Client: Which surface of the target does the binder cover?

Consultant: A mostly helical face of a cysteine desulfurase from Lactobacillaceae, along with neighbouring strand and loop residues. Every structure and binding outcome here is computed, and none comes from measurement.

Client: The target sequence is MAFAKENRLLGDNITYKINPSVKKFTLRDLGFNDTNAENFLYERSLDVNNPYGNGIRIKITFKNDLTGFKMSIVTGNGMQKVNIFKDEKHKSDVDQVRFILNNLIEREVIIEA

The starting antibody Fv, numbered sequentially along each chain, is VH: EVQLQESGPSLVKPSQTLSLTCSVTGDSNPHRSRSWIRKFPGNKLEYMGYILPKGTTYYHPSLKSRISITRDTSKNQYYLQLNSVTTEDTATYYCASRIPSVWGAGTTVTVSS VL: DIVLTQSPATLSVTPGDSVSLSCRASQSVGGDLHWYQQKSHESPRLLIKYRSIRESGIPSRFSGSGSGTDFTLSINSVETEDFGMYFCQQGQSPPVTFGGGTKLEIK

Here is the predicted structure of the unmutated complex.
Amino acid sequence: MAFAKENRLLGDNITYKINPSVKKFTLRDLGFNDTNAENFLYERSLDVNNPYGNGIRIKITFKNDLTGFKMSIVTGNGMQKVNIFKDEKHKSDVDQVRFILNNLIEREVIIEA
Amino acid sequence: EVQLQESGPSLVKPSQTLSLTCSVTGDSNPHRSRSWIRKFPGNKLEYMGYILPKGTTYYHPSLKSRISITRDTSKNQYYLQLNSVTTEDTATYYCASRIPSVWGAGTTVTVSS
Amino acid sequence: DIVLTQSPATLSVTPGDSVSLSCRASQSVGGDLHWYQQKSHESPRLLIKYRSIRESGIPSRFSGSGSGTDFTLSINSVETEDFGMYFCQQGQSPPVTFGGGTKLEIK
């Protein structure tokens, strides 16, 4: 998955864009951590009752120079992408993803395209 | 200067539906994020939910089965509907921005037979 | 749910005193913590957003600090108009929650 200015999660009908106003300070405040390549990684379980468990996770990575980002929903081991939008059993996961992404919009990190 | 003003009944009987209106002045954009918050007797605040510019809603899980937040963009008005009220819903209800930097004046609703 | 515990429940002070109000979260909220003031018969007013950013129009005697689970609102040289309720609120994880409040009152 390459860094891009626009991203859509597997099975989602909403496209998100990087906000040109994004700042490194804001990413750190939101809980992004520096990676070895000096990118910014946010990774979180979608299980509200067990946020540190091995369930389905969202990963969001911003390039160090903030020119692009990538995002995906993956299995707990990170090996496979998961389509949470495809059936009703993931409704709680979808609600959690929207909460997370809406916080990024409010902090002017991404824009809904 | 943006101003938010709540309106609706001050007294509602148990099992009825509470309906409140938030009227917005000083901001002509009808596609803002708006939230509803209530303050119970004893100074306890509860964030009830919000509506985003594209119409997506978030609701507090304990209210999800009986709450509705809607809007009328032609009137720049936002609405709270809370079904099947009990005396435990007696509170002062505020509309606000999503991260509530702007709060309405509040309206006190008593649920009593 | 993330529980925000505010302490003390009540602070009695004389104008001119400097005070610190504590908000402790049951799990990390990063920097997504905000402080509000509510005086008698008024709506809440945002003081500090995102841990430490003072909202426009808020006097410089108000400041916020902390991170993760431990946050502090400081008021340097309390003025008579500062008496009232103070609440913290987190927006990191649903549900969005408020603390129980600290009452700042005149001694």
């Amino acid at each position: 998955m390459a860094f891009a200015k626009e991203n859509r999660l597997l099975g989602d009908n909403i496209t998100y864009k990087i906000n040109p106003s994004v700042k490194k300070f804001t990413l750190r405040d939101l809980g992004f951590n520096d990676t070895n390549a000096e990118n910014f990684l946010y990774e979180r379980s979608l299980d509200v009752n067990n946020p540190y468990g091995n369930g389905i996770r969202i990963k969001i990575t911003f390039k160090n120079d903030l020119t692009g980002f990538k995002m995906s929903i993956v299995t707990g081991n990170g090996m496979q992408k998961v389509n949470i939008f495809k059936d009703e059993k993931h409704k709680s996961d979808v609600d959690q993803v929207r909460f997370i992404l809406n916080n990024l919009i409010e902090r002017e990190v991404i824009i809904e395209a | 200067e943006v101003q938010l003003q709540e309106s609706g009944p001050s007294l509602v009987k148990p099992s009825q539906t509470l309906s409140l209106t938030c009227s917005v002045t000083g901001d002509s954009n009808p596609h803002r994020s708006r939230s509803w918050i209530r303050k119970f007797p004893g100074n306890k605040l509860e964030y009830m939910g919000y509506i985003l510019p594209k119409g997506t809603t978030y609701y507090h899980p304990s209210l999800k089965s009986r709450i509705s937040i809607t809007r009328d963009t032609s009137k720049n008005q936002y609405y709270l509907q809370l079904n099947s009220v009990t005396t435990e819903d007696t509170a002062t209800y505020y509309c606000a921005s999503r991260i509530p930097s702007v709060w309405g004046a509040g309206t006190t609703v008593t649920v009593s037979s | 749910d993330i529980v925000l515990t505010q302490s003390p429940a009540t602070l009695s002070v004389t104008p001119g005193d400097s005070v610190s109000l504590s908000c402790r979260a049951s799990q990390s909220v990063g920097g997504d913590l905000h402080w509000y003031q509510q005086k008698s018969h008024e709506s809440p007013r945002l003081l500090i957003k995102y841990r430490s950013i003072r909202e426009s129009g808020i006097p410089s005697r108000f400041s916020g600090s902390g991170s993760g689970t431990d946050f502090t609102l400081s008021i340097n040289s309390v003025e008579t108009e500062d008496f009232g309720m103070y609440f913290c609120q987190q927006g990191q994880s649903p549900p969005v929650t408020f603390g129980g409040g600290t009452k700042l009152e005149i001694k």

The first round is light-chain R51K, where the arginine forms a salt bridge with target D29. Does predicted binding improve on the starting design?

Consultant: No, it declines, and the complex has no reliable pose. Lysine keeps the charge, so arginine's reach or its broad hydrogen-bonding tip may be what matters.

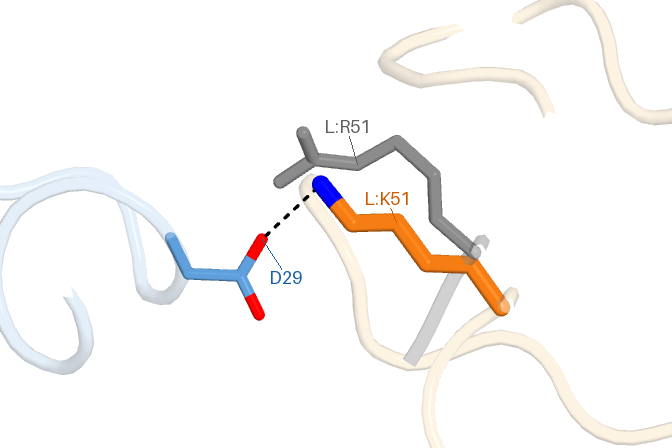
Light-chain R51K near target D29, with the old side chain gray, the new one orange and target residues blue. Each close-up shows one of several predicted models, with close polar atoms joined by dashes; only those that persist from model to model count as bonds in the text.

Client: Take heavy-chain L52Q + R98K with light-chain G91N. L52 rests on target N102, and the G91 backbone hydrogen-bonds to target N103. Heavy-chain R98 touches both target residues and forms a salt bridge with target E106. Is this a gain in affinity?

Consultant: No, predicted affinity falls. The pose is uncertain, and no single replacement can be blamed.

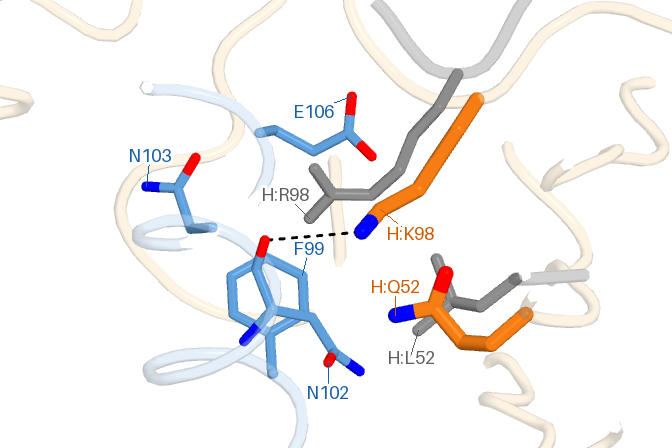
Heavy-chain R98K + L52Q beside target F99, N102, N103 and E106.

Client: Heavy-chain T56 has no consistent target contact. With T56Y, which way would binding move?

Consultant: Upward, most likely, making this the current lead. The tyrosine lies against target V94, D95 and R98, hydrogen-bonding to D95's side chain and backbone. It seems to span a gap that threonine cannot. Heavy-chain Y50 also settles on target F99, and light-chain P94 on target V48.

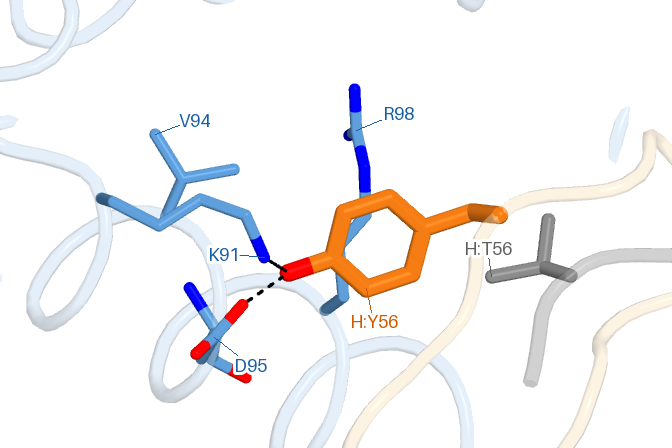
Heavy-chain T56Y with target K91, V94, D95 and R98.

Client: What does heavy-chain Y56K, replacing that ring and its bonds to target D95, do to complex formation?

Consultant: It is predicted to be strongly disfavoured, with no dependable pose. Lysine might pair with D95, but it lacks the flat packing surface and would bring positive charge near target K91 and R98.

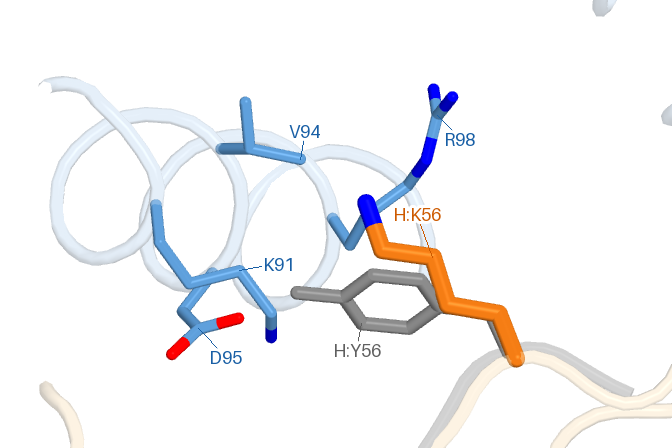
Heavy-chain Y56K laid onto the earlier design's pose, with target K91, V94, D95 and R98.

Client: Light-chain P94 sits against target V48, Q96 and F99. Does P94V bind more tightly than the current lead?

Consultant: Yes, much more tightly in the model, and it takes over as the current lead. The valine contacts target D95, Q96 and F99, and its backbone hydrogen-bonds to Q96. Proline has no backbone NH to donate, which may explain the gain. Light-chain D1 and I2 now reach target N49 and V48, and heavy-chain R98 bonds to the backbone of target N102.

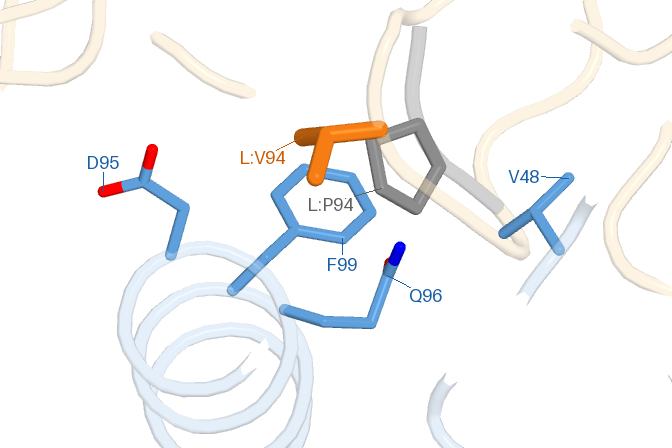
Light-chain P94V among target V48, D95, Q96 and F99.

Client: Consider heavy-chain L52F + R98K with light-chain V96I. The leucine touches target N102, the valine target F99, and the arginine both, plus N103 and E106. Weaker or stronger?

Consultant: Far weaker, by prediction. The phenylalanine adds contact with target R98 and the isoleucine stays on F99. The lysine keeps the N103 bond but loses N102 and the E106 salt bridge. That may contribute, though the effects cannot be separated.

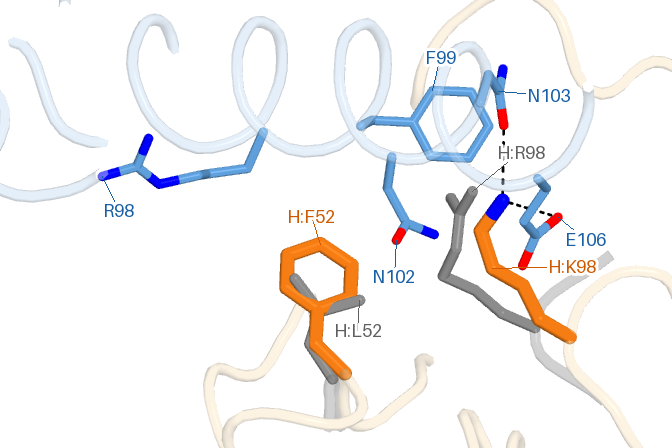
Heavy-chain R98K + L52F with target R98, F99, N102, N103 and E106.

Client: Next is heavy-chain Y50L + R98Q with light-chain Q92A. Y50 leans on target F99, the arginine spans target F99 to E106, and the Q92 backbone bonds to target R44. Does binding improve?

Consultant: No, it is predicted to be on a par, and the current lead stays. Leucine still covers F99, glutamine bonds to target N103, and alanine only grazes R44. New hydrogen bonds, from heavy-chain S33 to target N102 and heavy-chain Y56 to target K91, may offset the lost salt bridge with E106.

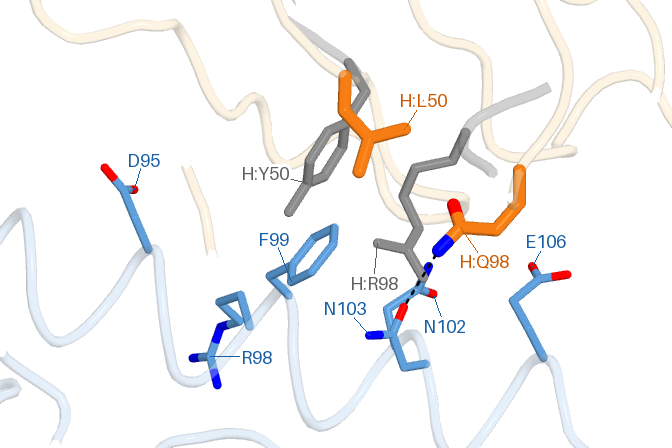
Heavy-chain R98Q + Y50L with target D95, R98, F99, N102, N103 and E106.

Client: Is heavy-chain L52F alone, replacing the leucine on target N102, a gain in affinity?

Consultant: No, it lowers computed affinity. The ring touches target R98, F99 and N102, but heavy-chain R98 loses its hold on N102. The extra bulk probably crowds that neighbour.

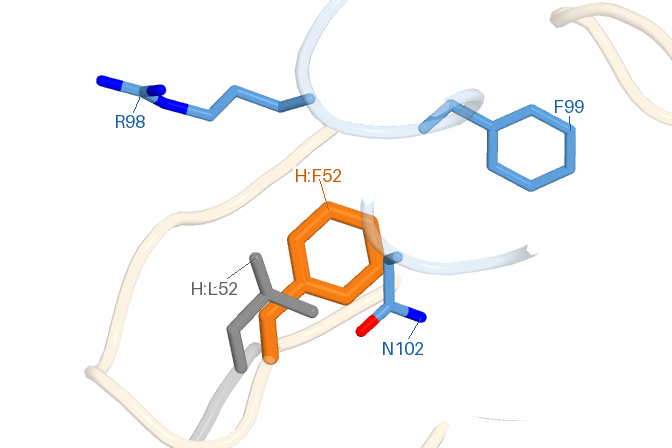
Heavy-chain L52F against target R98, F99 and N102.

Client: If heavy-chain Y50Q replaces the tyrosine on target F99, where does binding go?

Consultant: Sharply downward, most likely. Glutamine scarcely reaches F99, and heavy-chain R98 loses its bonds to target N102 and N103. A polar amide seems a poor cover for an aromatic ring.

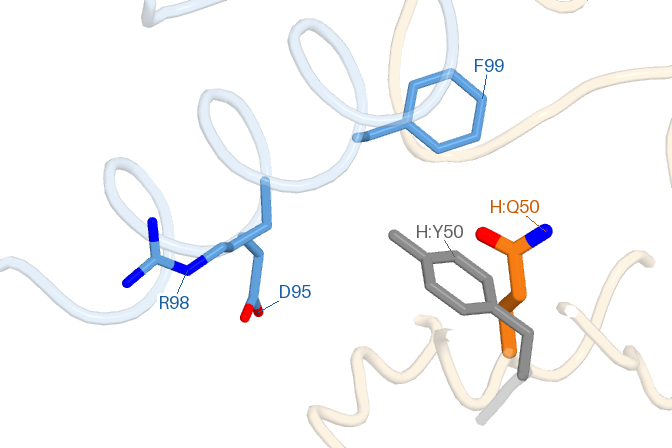
Heavy-chain Y50Q near target D95, R98 and F99.

Client: Now heavy-chain Y56T + T57Y with light-chain Y50Q. In the current lead's model, Y56 has no stable contact, T57 brushes target K91 and D95, and light-chain Y50 lies on target R107. How does complex formation fare?

Consultant: It is predicted to be heavily disfavoured. The threonine touches target R98, but the new tyrosine finds no lasting partner and the glutamine hardly meets R107. Heavy-chain K54 also loses a salt bridge with target E112. Giving up both original rings may be the cost, though neither is isolated here.

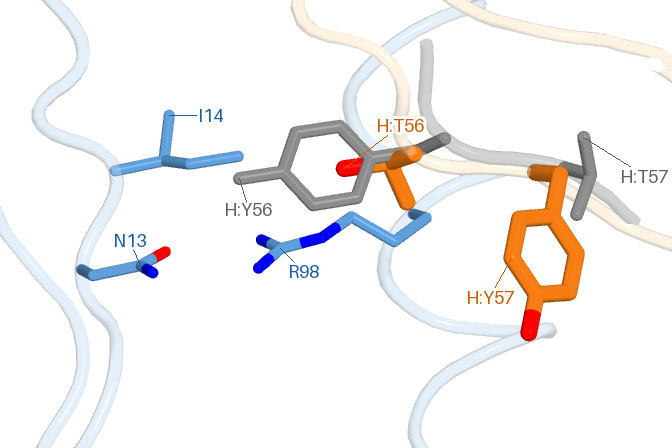
Heavy-chain Y56T + T57Y with target N13, I14 and R98.

Client: Heavy-chain Y56T + R98N with light-chain Y50D removes those same tyrosines and the arginine paired with target E106. Does it bind more tightly?

Consultant: No, modelled binding is much weaker. Aspartate might seem to suit target R107, but no trustworthy pose emerges, so contacts cannot explain the result.

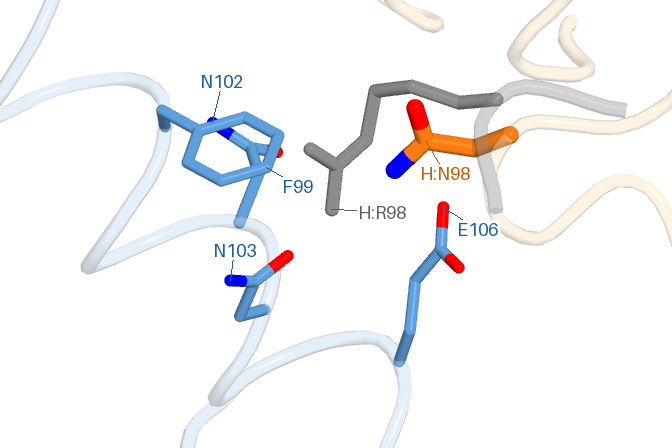
Heavy-chain R98N laid onto the earlier design's pose, with target F99, N102, N103 and E106.

Client: Light-chain G91 bonds to target N103 through its backbone. Weaker or stronger with G91A?

Consultant: Weaker, in the prediction. That bond survives and heavy-chain S33 gains one to target E106, but heavy-chain R98 comes away from target N102. Even a methyl group may disturb the fit here.

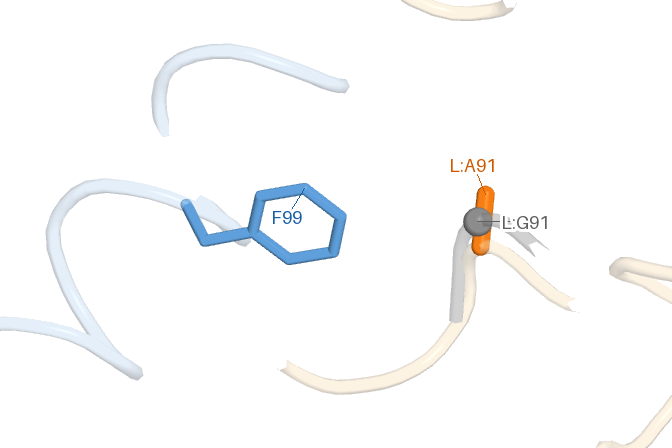
Light-chain G91A beside target F99.

Client: Take heavy-chain R98G with light-chain I53T + Q92F. The arginine engages target F99, N102, N103 and E106, I53 has no regular contact, and the Q92 backbone bonds to target R44. Does binding improve?

Consultant: Yes, predicted binding improves, and this becomes the current lead. The phenylalanine keeps the backbone bond and packs against R44, plausibly because an aromatic face suits arginine. The glycine only skims E106, which now pairs with heavy-chain R32, and the threonine makes no steady contact. No replacement earns the credit alone, but heavy-chain R98 appears dispensable in this setting.

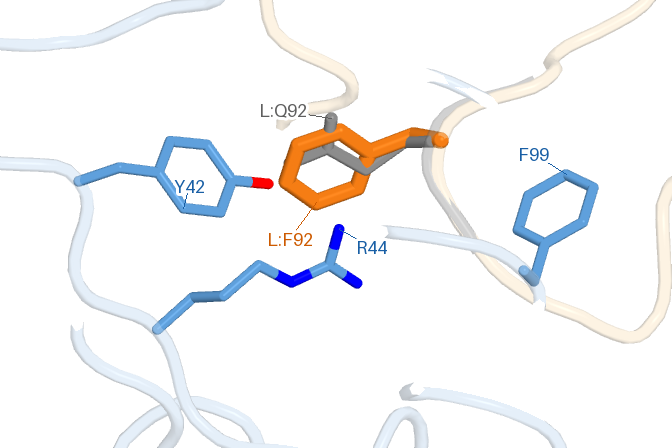
Light-chain Q92F with target Y42, R44 and F99.

Client: Light-chain S93 hydrogen-bonds to target R44 and touches target V48. Does S93P raise affinity?

Consultant: No, expected affinity drops steeply. Proline keeps V48 but loses the R44 bond. Despite some new contacts elsewhere, the links from light-chain D1 to target N49, heavy-chain K54 to target E112 and heavy-chain Y56 to the target D95 backbone go too. A stiffened loop may shift the whole binder.

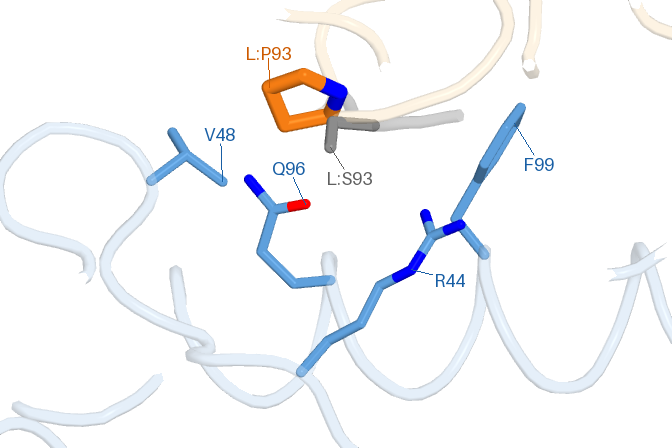
Light-chain S93P among target R44, V48, Q96 and F99.

Client: Suppose the current lead acquires heavy-chain S33N with light-chain Y50F + G91A. S33 grazes target N102 and E106, light-chain Y50 rests on target R107, and G91 bonds to target N103. Which way does binding move?

Consultant: Probably downward. The asparagine remains marginal and the phenylalanine stays on R107, while the alanine loses the N103 bond. G91A is a suspect, given its predicted cost alone, but the others may contribute.

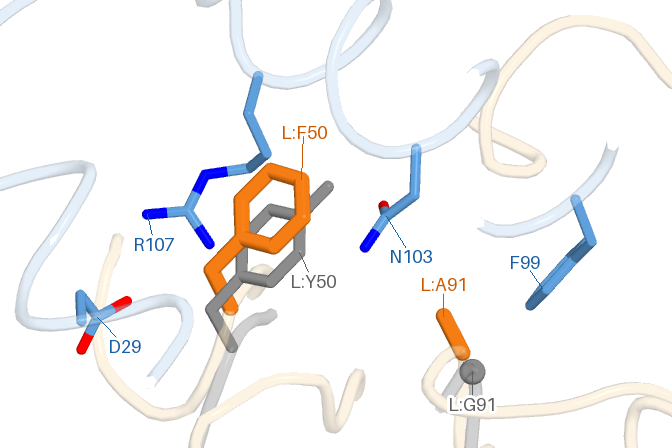
Light-chain Y50F + G91A with target D29, F99, N103 and R107.

Client: How does heavy-chain Y50W, exchanging the ring on target F99, affect complex formation?

Consultant: It is predicted to be disfavoured. Tryptophan still lies on F99, and heavy-chain S33 and Y56 add contacts with target E106 and D95. The contacts don't explain the decline, though the larger ring may fit less well.

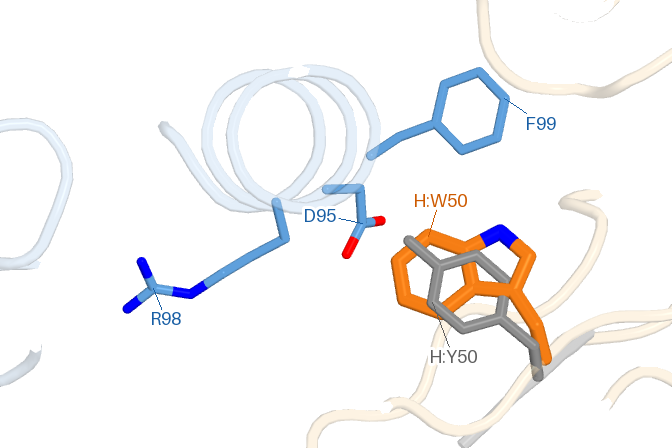
Heavy-chain Y50W near target D95, R98 and F99.

Client: Does light-chain S93K, replacing the serine on target R44 and V48, bind more tightly?

Consultant: No, computed binding is weaker. Lysine only brushes its surroundings, including target D47, and makes no bond to R44. Heavy-chain Y56 and light-chain D1 lose contacts too. As with proline, losing serine's hydrogen bond probably matters, and lysine also brings like charge near R44.

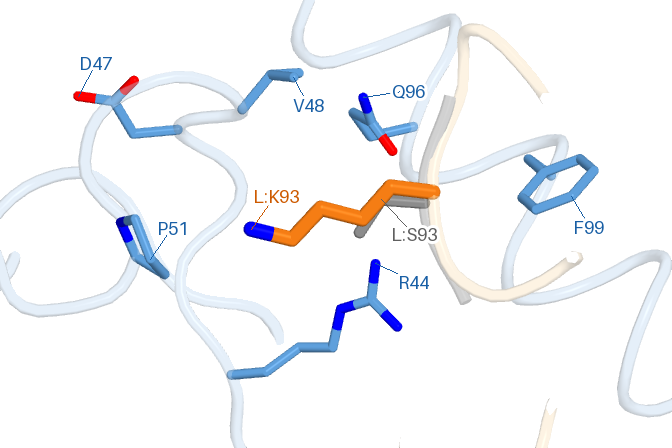
Light-chain S93K with target R44, D47, V48, P51, Q96 and F99.

Client: Weaker or stronger with heavy-chain Y50S, at the position that covers target F99?

Consultant: Weaker, according to the model. Serine has no steady target contact, and heavy-chain R32 loses its salt bridge with target E106, despite new contacts nearby. Serine is probably too short to cover F99.

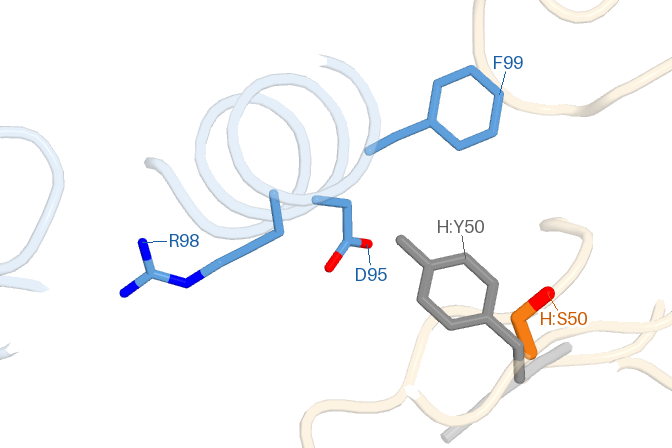
Heavy-chain Y50S with target D95, R98 and F99.

Client: Which design is best overall?

Consultant: The one carrying heavy-chain T56Y + R98G and light-chain I53T + Q92F + P94V. It is predicted to bind far better than the start, with a confidently modelled interface.

Its sequence is VH: EVQLQESGPSLVKPSQTLSLTCSVTGDSNPHRSRSWIRKFPGNKLEYMGYILPKGYTYYHPSLKSRISITRDTSKNQYYLQLNSVTTEDTATYYCASGIPSVWGAGTTVTVSS VL: DIVLTQSPATLSVTPGDSVSLSCRASQSVGGDLHWYQQKSHESPRLLIKYRSTRESGIPSRFSGSGSGTDFTLSINSVETEDFGMYFCQQGFSVPVTFGGGTKLEIK

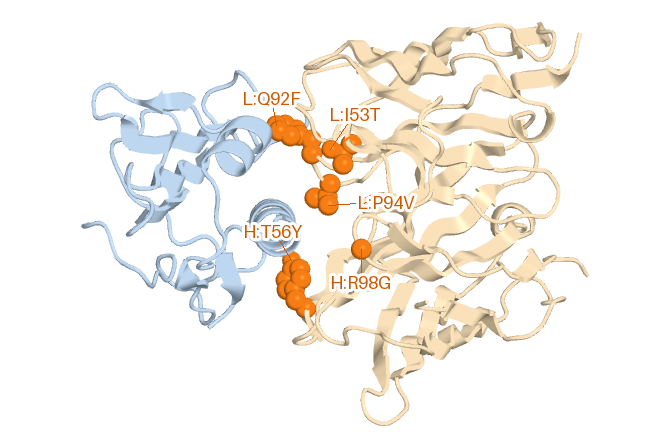
The whole final complex, with the target pale blue, the binder pale orange and side chains that differ from the start as orange spheres.

Client: What does this target want from a binder?

Consultant: The predictions favor nonpolar cover for target F99, supplied by heavy-chain Y50 and light-chain V94 and V96, with V94 also offering its backbone to target Q96. Leucine at heavy-chain 50 is tolerated in one combination. They favor tyrosine at heavy-chain 56, packing and hydrogen-bonding around target D95, and leucine at heavy-chain 52 on target N102.

Light-chain G91 suits the spot by target N103, and light-chain S93 supplies a small polar partner for target R44. Light-chain F92 and Y50 lay rings against target R44 and R107, though neither is tested alone. Salt bridges join light-chain R51 to target D29, heavy-chain R32 to target E106 and heavy-chain K54 to target E112.

The predictions argue against lysine at light-chain 51 or heavy-chain 56, added bulk at light-chain 91 or heavy-chain 52, and proline or lysine at light-chain 93. At heavy-chain 50, they disfavour glutamine, serine and tryptophan.